Substitutions in a 64-residue minibinder against Grx2

The binder covers a face of Grx2 built mostly from helices, with one loop segment at its edge. This surface mixes tyrosine rings, small greasy patches, and both basic and acidic side chains, so a partner must satisfy several kinds of chemistry at once. The target, Grx2 from Pseudomonadota, is a glutaredoxin, a family of glutathione-dependent thiol-disulfide oxidoreductases; the chain used here may be one domain of it.

Target, Grx2: MELYVYDHCPYCVRAMMIFGLKNIPFKKHVLLNDDEETPIRLVGKKVVPILVKEDGTAMPESLDIVKYIDAHYGEAILQTAVRPEIEALLAEITSYSNYLLMPRFVKLDLAEFATQSAIDYFTKKKTDYVGDFTQHFNNTPTYLARLTQDLEKLSALVMGETSLNQHLSFEDILVFPLLRNLTCVKGLRFPARLEKYIKRLSELSKVELYTSQAI

Starting binder: VDEDFDMWDLFDFDMDFDEAIEVLMRKFGEELAGLSPEEKRKEAKEMYYELWEEYLARQRRRRR

Structure prediction before any mutation:
């Protein structure tokens, strides 16, 4: 099986997570961020992630991919319930987290940004979406002050060592990609319980953190 | 989602498909109230494809 992804895309991280958690081998294809041809050829539109199944059929949509892999390869491991307070916190953090993340992503050593053309494509499109990257980067202290409070609230909801709830669930699929991406932010200190969760889930899912590249 | 968010911005911003679906679910939260989460996602996907079709039709009209 093959996945077509951007490494930084949190929805692609959802798809990569389930393969790692279930110890399923796959071929990872990181597309240049400006590659329109490959995703259009596979699924008719420029989207990631894309799963190419063993029979050669292509499947987009991150949660459909996660559900498919969990159900069809070994025993299902994900509990389906998602606590409303987890959804609310995720929505709160994602309302501003891209102001921290997008200006940093283009500066990380990622294959989707291996060319200046890919960097420019992302920067133009996302500047139109979220505003000026330099301004947001310079406003990091304001966003970190807010994020620290929201991460303390999230830390209080952690019930397991390697899961937000008592067992692995869709809560982890929804939330870990955000937390993993936030490791690219220099100066962000995670509450101890979340830091342990992030490191442990990175190991179990085989999704690498951005800590070594933090800026 | 901001109230000034143009639905065509989903495509102009190169928004991730999953993100676009979440934006649609939030923007139409009142209209989707009472549906299960799975039903909300299904409706949002249908809206996405309808908007995509309309976006393509707008692009054809603007060429002429």
């Amino acid at each position: 099986m093959e996945l077509y992804v951007y490494d930084h895309c949190p929805y692609c991280v959802r798809a990569m997570m389930i393969f790692g958690l279930k110890n399923i081998p796959f071929k990872k294809h990181v597309l240049l961020n400006d590659d329109e041809e490959t995703p259009i050829r596979l699924v008719g539109k420029k989207v990631v992630p894309i799963l190419v199944k063993e029979d050669g059929t292509a499947m987009p949509e991150s949660l459909d991919i996660v559900k498919y892999i969990d159900a069809h390869y070994g025993e299902a491991i994900l509990q389906t319930a998602v606590r409303p307070e987890i959804e609310a916190l995720l929505a709160e953090i994602t309302s501003y987290s891209n102001y921290l993340l997008m200006p940093r992503f283009v500066k990380l050593d990622l294959a989707e940004f291996a060319t200046q053309s890919a960097i420019d494509y992302f920067t133009k499109k996302k500047t139109d979406y979220v505003g000026d990257f330099t301004q947001h980067f310079n406003n990091t202290p304001t966003y970190l002050a807010r994020l620290t409070q929201d991460l303390e609230k999230l830390s209080a909801l952690v019930m397991g060592e390697t899961s937000l709830n008592q067992h692995l669930s869709f809560e982890d699929i929804l939330v870990f990609p955000l937390l993993r991406n936030l490791t690219c932010v220099k100066g962000l200190r995670f509450p101890a319980r979340l830091e342990k969760y992030i490191k442990r889930l990175s190991e179990l899912s085989k999704v690498e953190l951005y800590t070594s590249q933090a800026i | 989602v901001d109230e000034d968010f143009d639905m065509w911005d989903l495509f102009d911003f190169d928004m991730d498909f999953d993100e676009a679906i979440e934006v649609l679910m939030r923007k139409f939260g009142e209209e989707l109230a009472g549906l299960s989460p799975e039903e909300k996602r299904k409706e949002a996907k249908e809206m996405y494809y309808e908007l995509w079709e309309e976006y393509l039709a707008r692009q054809r009209r603007r060429r002429r």

On the target, the helices contribute Tyr11, Arg14, Ser62, Leu63, Asp64, Lys67, Glu87, Ala91, Thr94, Asn98, Lys125, Lys126, Asp128, Tyr129, Phe170 and Leu174, and the loops contribute Val47, Val48, Pro49 and Glu61. The binder is a three-helix chain, rich in acid near its start and in arginine at its end. All structures here are computed, and every shift in binding is a prediction, not a measurement. The starting binder has no reliably predicted placement on the target. Each design is compared with the working design, the best one so far.

Design 1. The substitutions are Glu22 to Asp, in binder helix 2, and Leu51 to Gly, in helix 3. What the old residues touch is unknown, because the starting placement is unresolved. In this model, the pair appears to leave the binder better at binding the target, and both changes are carried forward. Neither Asp22 nor Gly51 makes a steady contact with the target, so the contacts do not explain the gain, and the two effects cannot be separated.

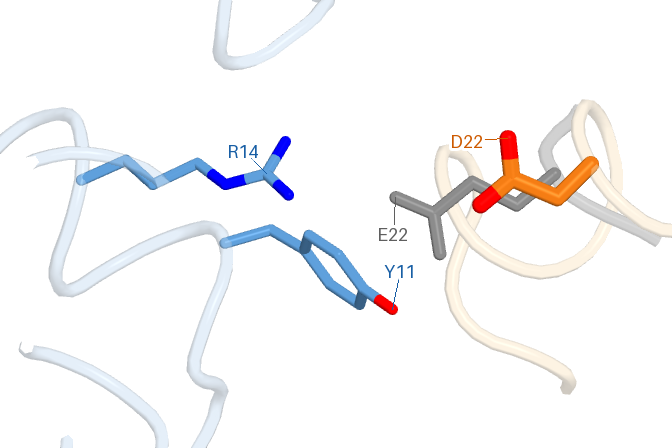
Close-up of Glu22 to Asp near target residues Tyr11 and Arg14, with the old side chain gray, the new one orange and the target's residues blue. Throughout, dashed lines are the polar contacts of just the one model drawn; the text follows the consensus of the predictions, so the two can differ.

Design 2. The substitutions are Phe5 to Leu, in a binder loop, and Asp18 to Ala, in helix 2. In the working design, Phe5 packs against target Tyr129, while Asp18 packs against target Tyr11, forms a salt bridge with Arg14 and hydrogen-bonds to Ser62. Predicted effect on affinity, Phe5 to Leu with Asp18 to Ala: strongly detrimental. The working design stands. The model finds no dependable placement for the variant. A likely contributor is that alanine has neither the charge nor the polarity to replace the aspartate's contacts, though the pair is untested separately.

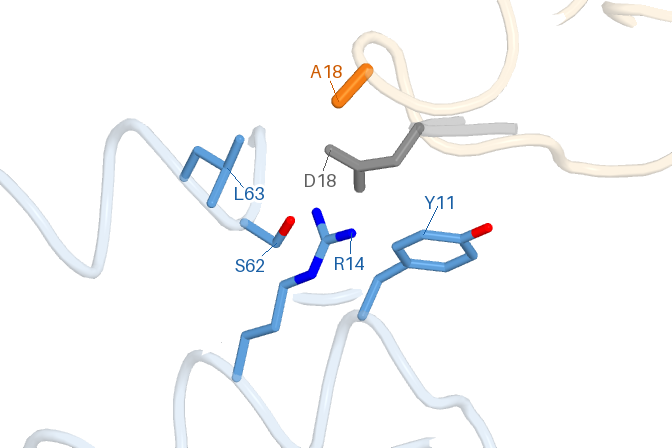
Close-up of Asp18 to Ala near target residues Tyr11, Arg14, Ser62 and Leu63.

Design 3. The single substitution is Asp9 to Phe, in binder helix 1. Asp9 has no steady contact with the target in the working design. The Asp9 to Phe variant is predicted to show far weaker binding than the running best, and it is set aside. Its placement on the target is no longer modelled with confidence. Since the old residue touches nothing steadily, the contacts offer no explanation for so large a loss.

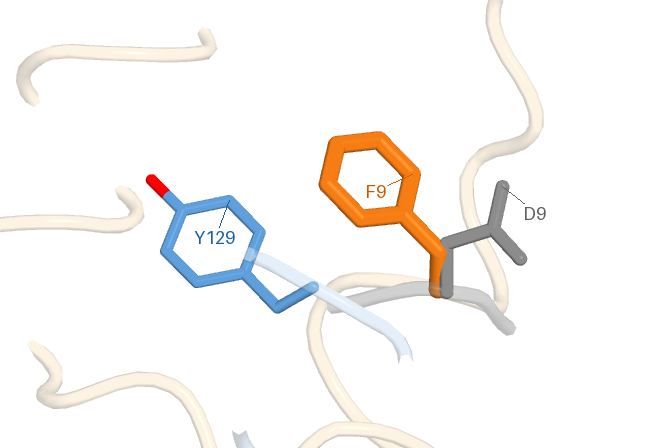
Close-up of Asp9 to Phe near target residue Tyr129.

Design 4. The substitutions are Phe17 to Arg, in binder helix 2, and Tyr48 to Leu, in helix 3. Phe17 packs against target Val47 and Glu61, and Tyr48 also packs against Val47. In this model, the two together appear to leave the binder worse at binding the target, so neither is kept. The variant has no well-defined pose to inspect. One plausible reason is that both changes remove an aromatic ring from the area around Val47, but the share of each is unknown.

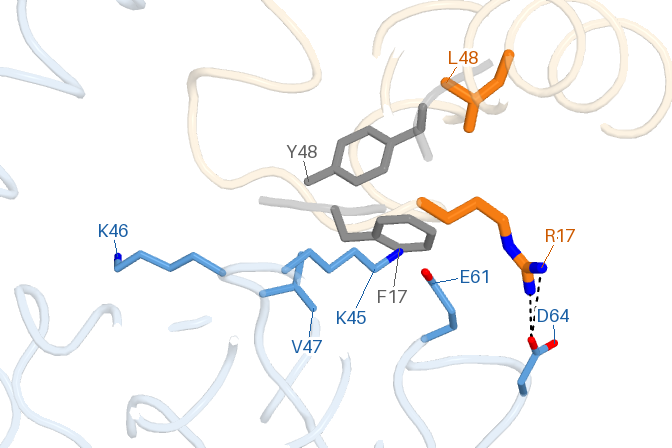
Close-up of Phe17 to Arg and Tyr48 to Leu near target residues Lys45, Lys46, Val47, Glu61 and Asp64.

Design 5. The substitutions are Val23 to Ile, in binder helix 2, and Tyr49 to Arg, in helix 3. Val23 has no steady contact, whereas Tyr49 packs against target Lys45 and hydrogen-bonds to target Glu61. Predicted effect on affinity, Val23 to Ile with Tyr49 to Arg: detrimental. The working design is unchanged. No trustworthy pose emerges for the variant. Arginine lacks the tyrosine ring that rests against Lys45, which may matter, but the pair does not show which change is responsible.

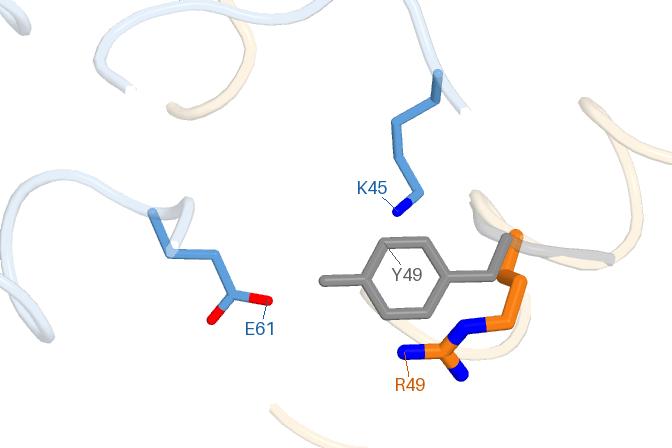
Close-up of Tyr49 to Arg, with the variant laid onto the earlier design's pose, near target residues Lys45 and Glu61.

Design 6. The substitutions are Glu19 to Trp, in binder helix 2, and Tyr49 to Thr, in helix 3. Glu19 packs against target Tyr11 and Tyr129 and hydrogen-bonds to Tyr129; Tyr49 again packs against target Lys45 and hydrogen-bonds to Glu61. This double variant is expected to show much weaker binding than the running best, and both residues revert. The model cannot settle where the binder sits. Tryptophan is bulkier than glutamate and carries no charge, so it may fit poorly between the two tyrosines, although the threonine could also contribute.

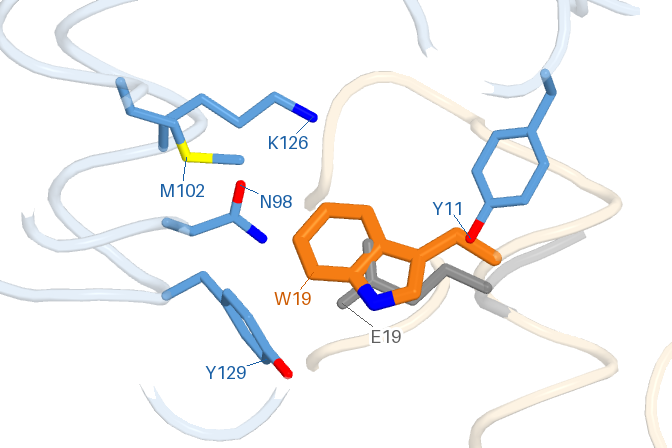
Close-up of Glu19 to Trp near target residues Tyr11, Asn98, Met102, Lys126 and Tyr129.

Design 7. The substitutions are Asp9 to Phe in binder helix 1, Asp18 to Glu in helix 2 and Glu38 to Asp in helix 3. Asp9 and Glu38 have no steady contacts; Asp18 packs against target Tyr11, pairs with Arg14 and hydrogen-bonds to Ser62. In this model, the trio appears to leave the binder better at binding the target, and all three changes enter the working design. The pose shifts. Phe9 lightly brushes target Tyr129, Glu18 packs against Tyr11, Glu61 and Ser62 and hydrogen-bonds to both the side chain and the backbone of Ser62, and Asp38 forms a salt bridge with Lys67. Elsewhere, the backbone of Asp14 hydrogen-bonds to target Lys125, and Asp16 pairs with Lys125 and Lys126, while contacts from Phe5 and from the backbones of Asp12 and Phe13 are lost. The new acid-to-lysine pairs may help, but no single change can take the credit; Asp9 to Phe alone fares badly in Design 3.

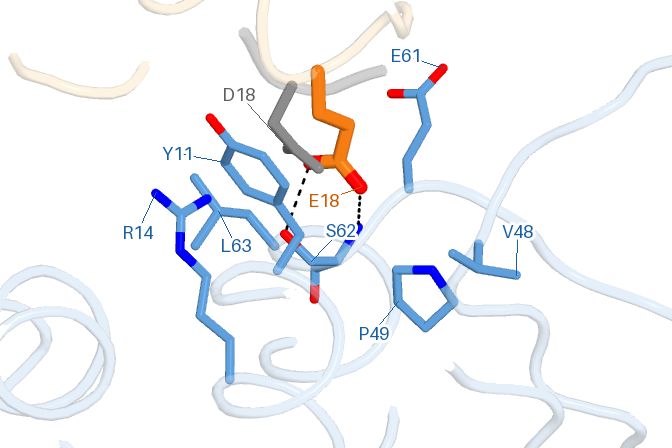
Close-up of Asp18 to Glu near target residues Tyr11, Arg14, Val48, Pro49, Glu61, Ser62 and Leu63.

Design 8. The substitutions are Glu18 to Pro and Arg26 to Gln, both in binder helix 2. Glu18 makes the Tyr11, Glu61 and Ser62 contacts just described, and Arg26 packs against target Ala91 and Ser95. Predicted effect on affinity, Glu18 to Pro with Arg26 to Gln: strongly detrimental. Neither is carried forward. The variant's position on the target is left undefined. Proline tends to disrupt helices and cannot replace glutamate's polar contacts, which is a reasonable suspicion, not a separate test.

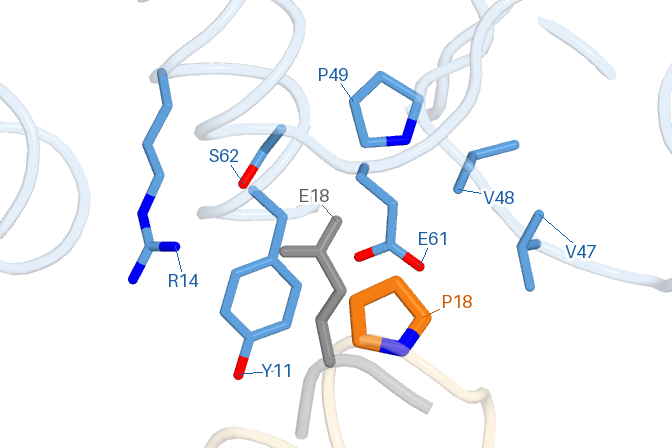
Close-up of Glu18 to Pro near target residues Tyr11, Arg14, Val47, Val48, Pro49, Glu61 and Ser62.

Design 9. The substitutions are Asp16 to Gly, in a binder loop, and Glu19 to Asp, in helix 2. Asp16 forms salt bridges with target Lys125 and Lys126; Glu19 pairs with Lys126 and both packs against and hydrogen-bonds to Tyr129. This variant is predicted to show far weaker binding than the running best, which remains in place. Confidence in the pose disappears. Glycine removes a negative charge facing two lysines, a likely cost, while the shorter acid at position 19 may add its own.

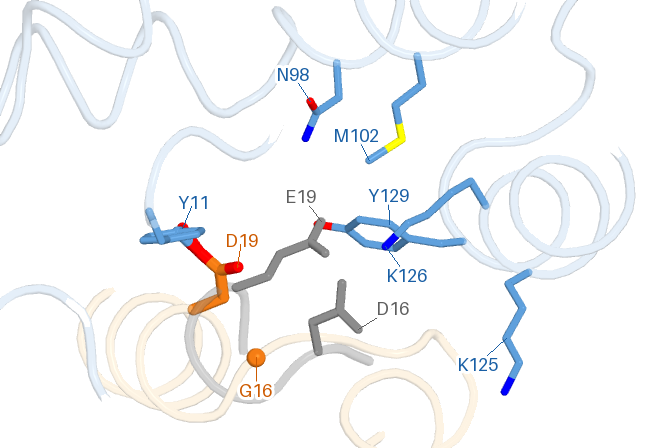
Close-up of Glu19 to Asp and Asp16 to Gly near target residues Tyr11, Asn98, Met102, Lys125, Lys126 and Tyr129.

Design 10. The single substitution is Pro37 to Leu, in binder helix 3. Pro37 packs against target Val82. In this model, Pro37 to Leu appears to leave the binder better at binding the target, and leucine is carried forward. Leu37 now packs against target Leu63, Phe170 and Leu174. Nearby, binder Arg41 packs against Leu63 but also sits close to the like charge of target Lys67. The probable benefit is the larger greasy contact that leucine makes.

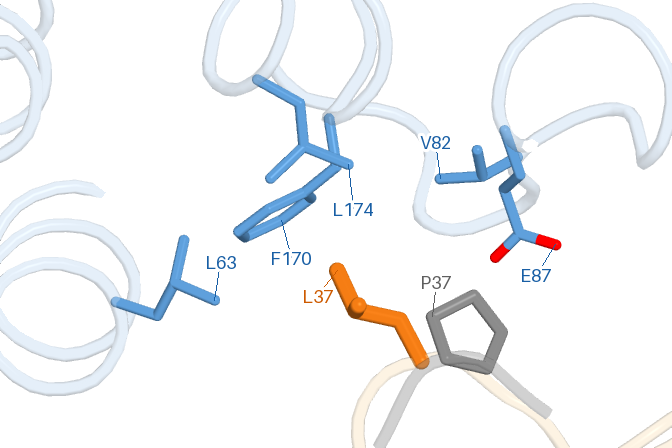
Close-up of Pro37 to Leu near target residues Leu63, Val82, Glu87, Phe170 and Leu174.

Design 11. The substitutions are Phe13 to Tyr, in binder helix 1, and Asp16 to Glu, in a loop. Phe13 packs against target Asp128 and Tyr129, and Asp16 forms salt bridges with Lys125 and Lys126. Predicted effect on affinity, Phe13 to Tyr with Asp16 to Glu: none expected. The working design keeps its original residues. Tyr13 retains the packing of Phe13, but Glu16 only grazes target Tyr6, Lys125 and Lys126. Binder Asp14 gains a salt bridge with Lys125, which may make up for the weaker contact at position 16.

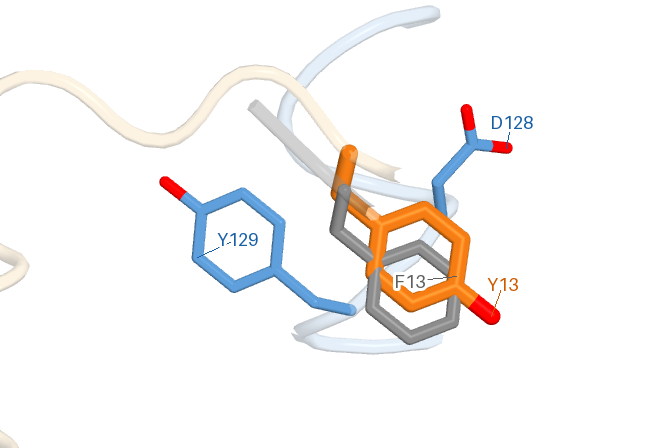
Close-up of Phe13 to Tyr near target residues Asp128 and Tyr129.

Design 12. The substitutions are Phe17 to Trp, in binder helix 2, with Leu37 to Phe and Arg41 to Tyr, both in helix 3. Phe17 packs against target Glu61; Leu37 packs against Leu63, Phe170 and Leu174; Arg41 pairs with Glu61 and Asp64 and packs against Leu63, despite lying near Lys67. The triple variant is expected to show weaker binding than the running best, and none of its changes is kept. Trp17 packs against Val47 and Glu61, Phe37 against Leu63, Val82, Glu87 and Leu174, and Tyr41 against Leu63 alone. The loss of arginine's charge opposite two acids is a likely factor, but the three changes are not isolated.

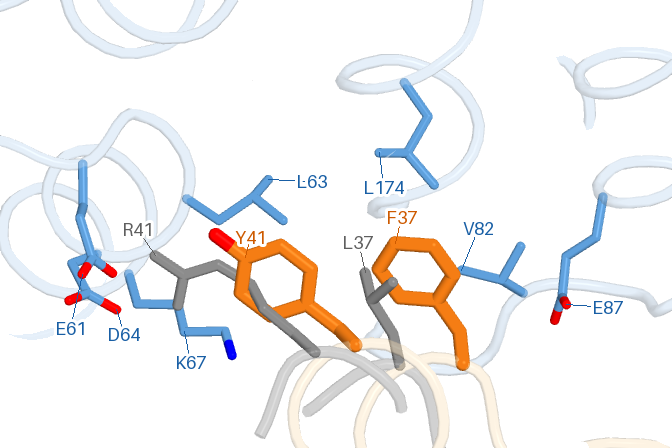
Close-up of Leu37 to Phe and Arg41 to Tyr near target residues Glu61, Leu63, Asp64, Lys67, Val82, Glu87 and Leu174.

Design 13. The substitutions are Met15 to Leu, in a binder loop, with Arg41 to Tyr and Lys45 to Tyr, both in helix 3. Met15 packs against target Tyr129, Arg41 makes the contacts given above, and binder Lys45 forms a salt bridge with target Glu61. In this model, the three together appear to leave the binder worse at binding the target, so the working design stands. Leu15 still packs against Tyr129, Tyr41 keeps only Leu63, and Tyr45 hydrogen-bonds to Glu61. The Asp14 backbone bond to Lys125 and the packing of Leu37 on Leu63 also vanish. Two positive charges are gone from beside target acids, a plausible reason for the predicted loss.

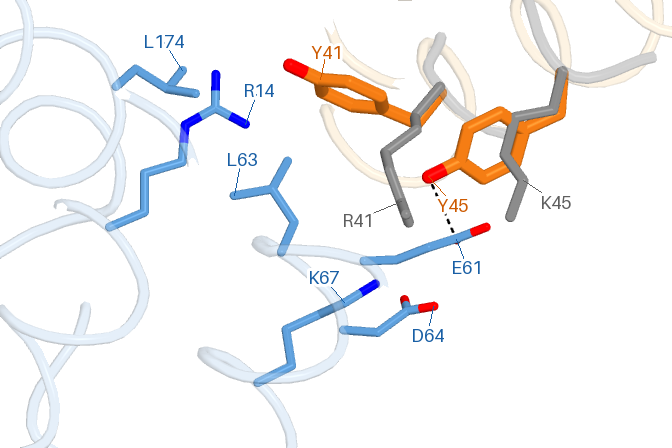
Close-up of Arg41 to Tyr and Lys45 to Tyr near target residues Arg14, Glu61, Leu63, Asp64, Lys67 and Leu174.

Design 14. The substitutions are Phe13 to Leu, in binder helix 1, and Met15 to Ile, in the following loop. Phe13 packs against target Asp128 and Tyr129, and Met15 packs against Tyr129. Predicted effect on affinity, Phe13 to Leu with Met15 to Ile: beneficial. Both changes are carried forward. Leu13 packs against Asp128 only, while Ile15 stays on Tyr129. Binder Glu19 gains a hydrogen bond to target Tyr11 and loses its salt bridge with Lys126. With contacts both won and lost, the source of the gain is unclear.

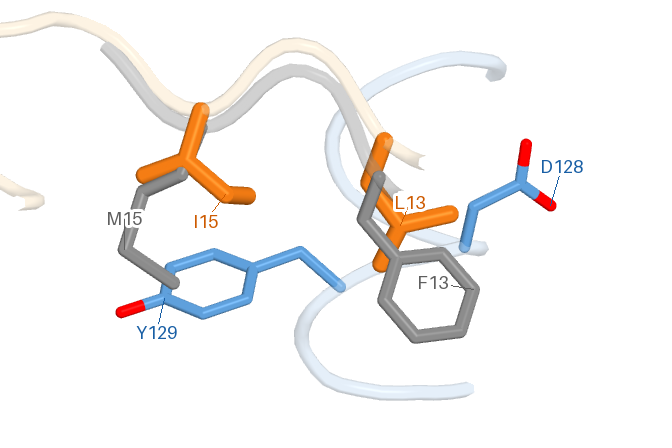
Close-up of Phe13 to Leu and Met15 to Ile near target residues Asp128 and Tyr129.

Design 15. The substitutions are Phe17 to Tyr and Val23 to Ile, both in binder helix 2. Phe17 packs against target Glu61, and Val23 makes only a glancing contact with Tyr129. The double variant is predicted to show binding on par with the running best, and it is not adopted. Tyr17 packs against Glu61 as before, and Ile23 now packs against Tyr129. Glu19 regains its salt bridge with Lys126 but gives up its bond to Tyr11. Tyrosine keeps the aromatic ring at position 17, which fits the small net effect.

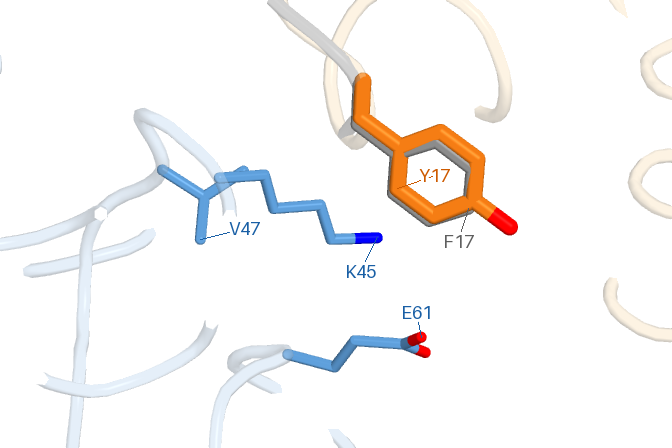
Close-up of Phe17 to Tyr near target residues Lys45, Val47 and Glu61.

Design 16. The single substitution is Glu19 to Gly, in binder helix 2. Glu19 hydrogen-bonds to target Tyr11 and Tyr129 and packs against Tyr129. In this model, Glu19 to Gly appears to leave the binder far worse at binding the target, and glutamate is retained. Gly19 only skims Tyr11. The Asp16 salt bridge with Lys125 and the packing of Leu37 on Phe170 are lost as well. Glycine has no side chain with which to engage the two tyrosines, the most likely reason, and here no other change clouds the comparison.

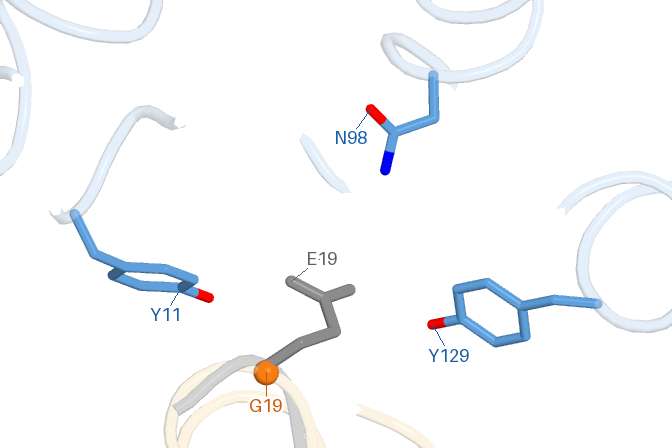
Close-up of Glu19 to Gly near target residues Tyr11, Asn98 and Tyr129.

Design 17. The substitutions are Asp12 to Glu in binder helix 1, Phe17 to Tyr in helix 2 and Leu56 to Glu in helix 3. Asp12 and Leu56 have no steady contacts, and Phe17 packs against target Glu61. Predicted effect on affinity, all three together: none expected. The working design is left as it is. Glu12 and Glu56 also lack steady contacts, and Tyr17 keeps its place on Glu61. An interface this little altered is consistent with an unchanged prediction.

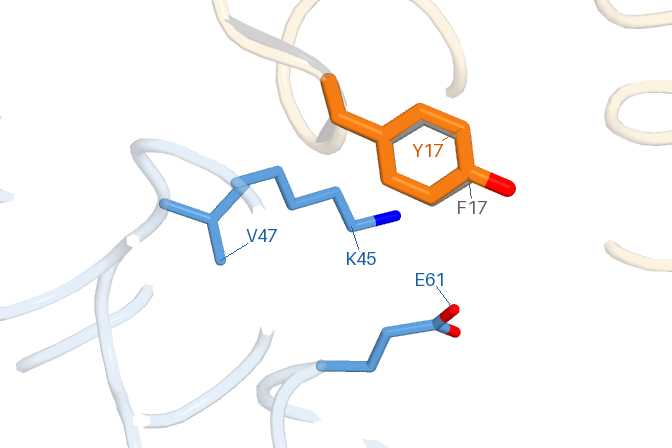
Close-up of Phe17 to Tyr near target residues Lys45, Val47 and Glu61.

Design 18. The substitutions are Phe17 to Tyr and Glu18 to Phe, in binder helix 2, and Asp38 to Asn, in helix 3. Phe17 packs against target Glu61. Glu18 packs against Tyr11, Glu61 and Ser62, pairs with Arg14 and hydrogen-bonds to the side chain and backbone of Ser62. Asp38 forms a salt bridge with Lys67. The triple variant is expected to show far weaker binding than the running best, and it is rejected. The predicted pose dissolves. Phe17 to Tyr is neutral in two earlier combinations, so suspicion falls on the other two changes, each of which removes a negative charge facing a basic target residue.

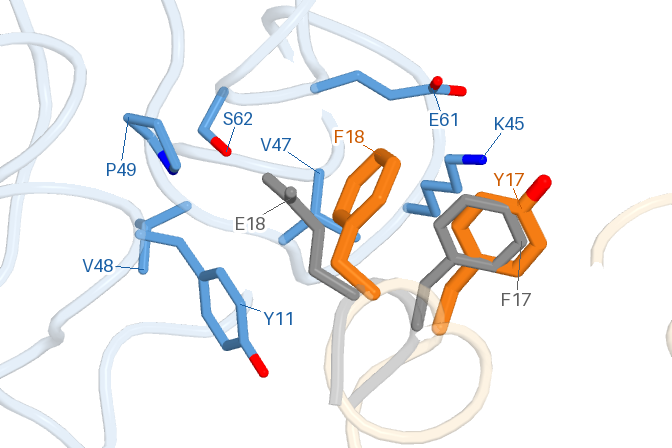
Close-up of Glu18 to Phe and Phe17 to Tyr, with the variant laid onto the earlier design's pose, near target residues Tyr11, Lys45, Val47, Val48, Pro49, Glu61 and Ser62.

The best design overall is therefore Design 14. It is predicted to bind far better than the starting binder, with a confident interface, and differs from it by Asp9 to Phe, Phe13 to Leu, Met15 to Ile, Asp18 to Glu, Glu22 to Asp, Pro37 to Leu, Glu38 to Asp and Leu51 to Gly.

Final binder: VDEDFDMWFLFDLDIDFEEAIDVLMRKFGEELAGLSLDEKRKEAKEMYYEGWEEYLARQRRRRR

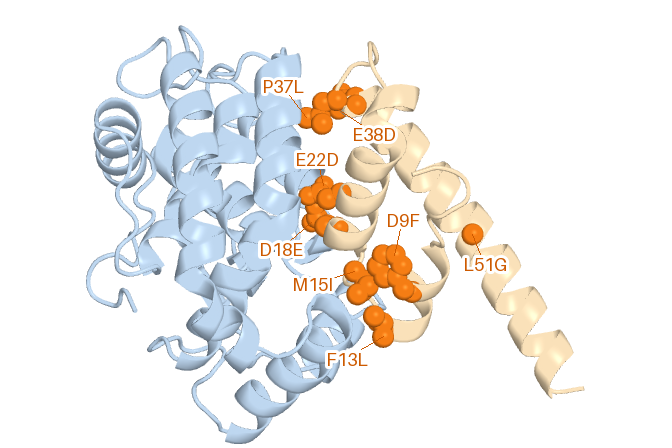
The whole final complex, with the target pale blue, the binder pale orange and the side chains that differ from the start shown as orange spheres.

What this target wants from a binder, as far as the predictions show, is acid along the start of helix 2. Glutamate at position 19 is the clearest case: glycine alone is predicted to be far worse, and tryptophan and aspartate each appear in combinations that also fare far worse in the model. Position 18 favors an acid able to reach Tyr11, Arg14 and Ser62; alanine, proline and phenylalanine all occur in poorly ranked designs, though never alone. Asp22 also meets Tyr11 and Arg14 in the final model. Asp14 and Asp16, in the loop just before, answer Lys125 and Lys126, and Asp38 answers Lys67.

Helix 3 needs the opposite charge farther along. Arg41 and Lys45 face Glu61 and Asp64, and Lys40 faces Glu87; tyrosine at 41 occurs in two combinations predicted to be worse, one of which also has tyrosine at 45. Leucine at 37 is favored over proline by a direct comparison, and suits the greasy patch of Leu63, Phe170 and Leu174. Position 17 accepts phenylalanine or tyrosine, while arginine and tryptophan appear only in combinations that the model ranks lower. Isoleucine at 15 rests well on Tyr129.

The predictions advise against removing acids that face Arg14 or the lysines, placing proline or glycine at the helix 2 contact positions, and judging a change outside its context: Asp9 to Phe fares badly alone yet belongs to the best design.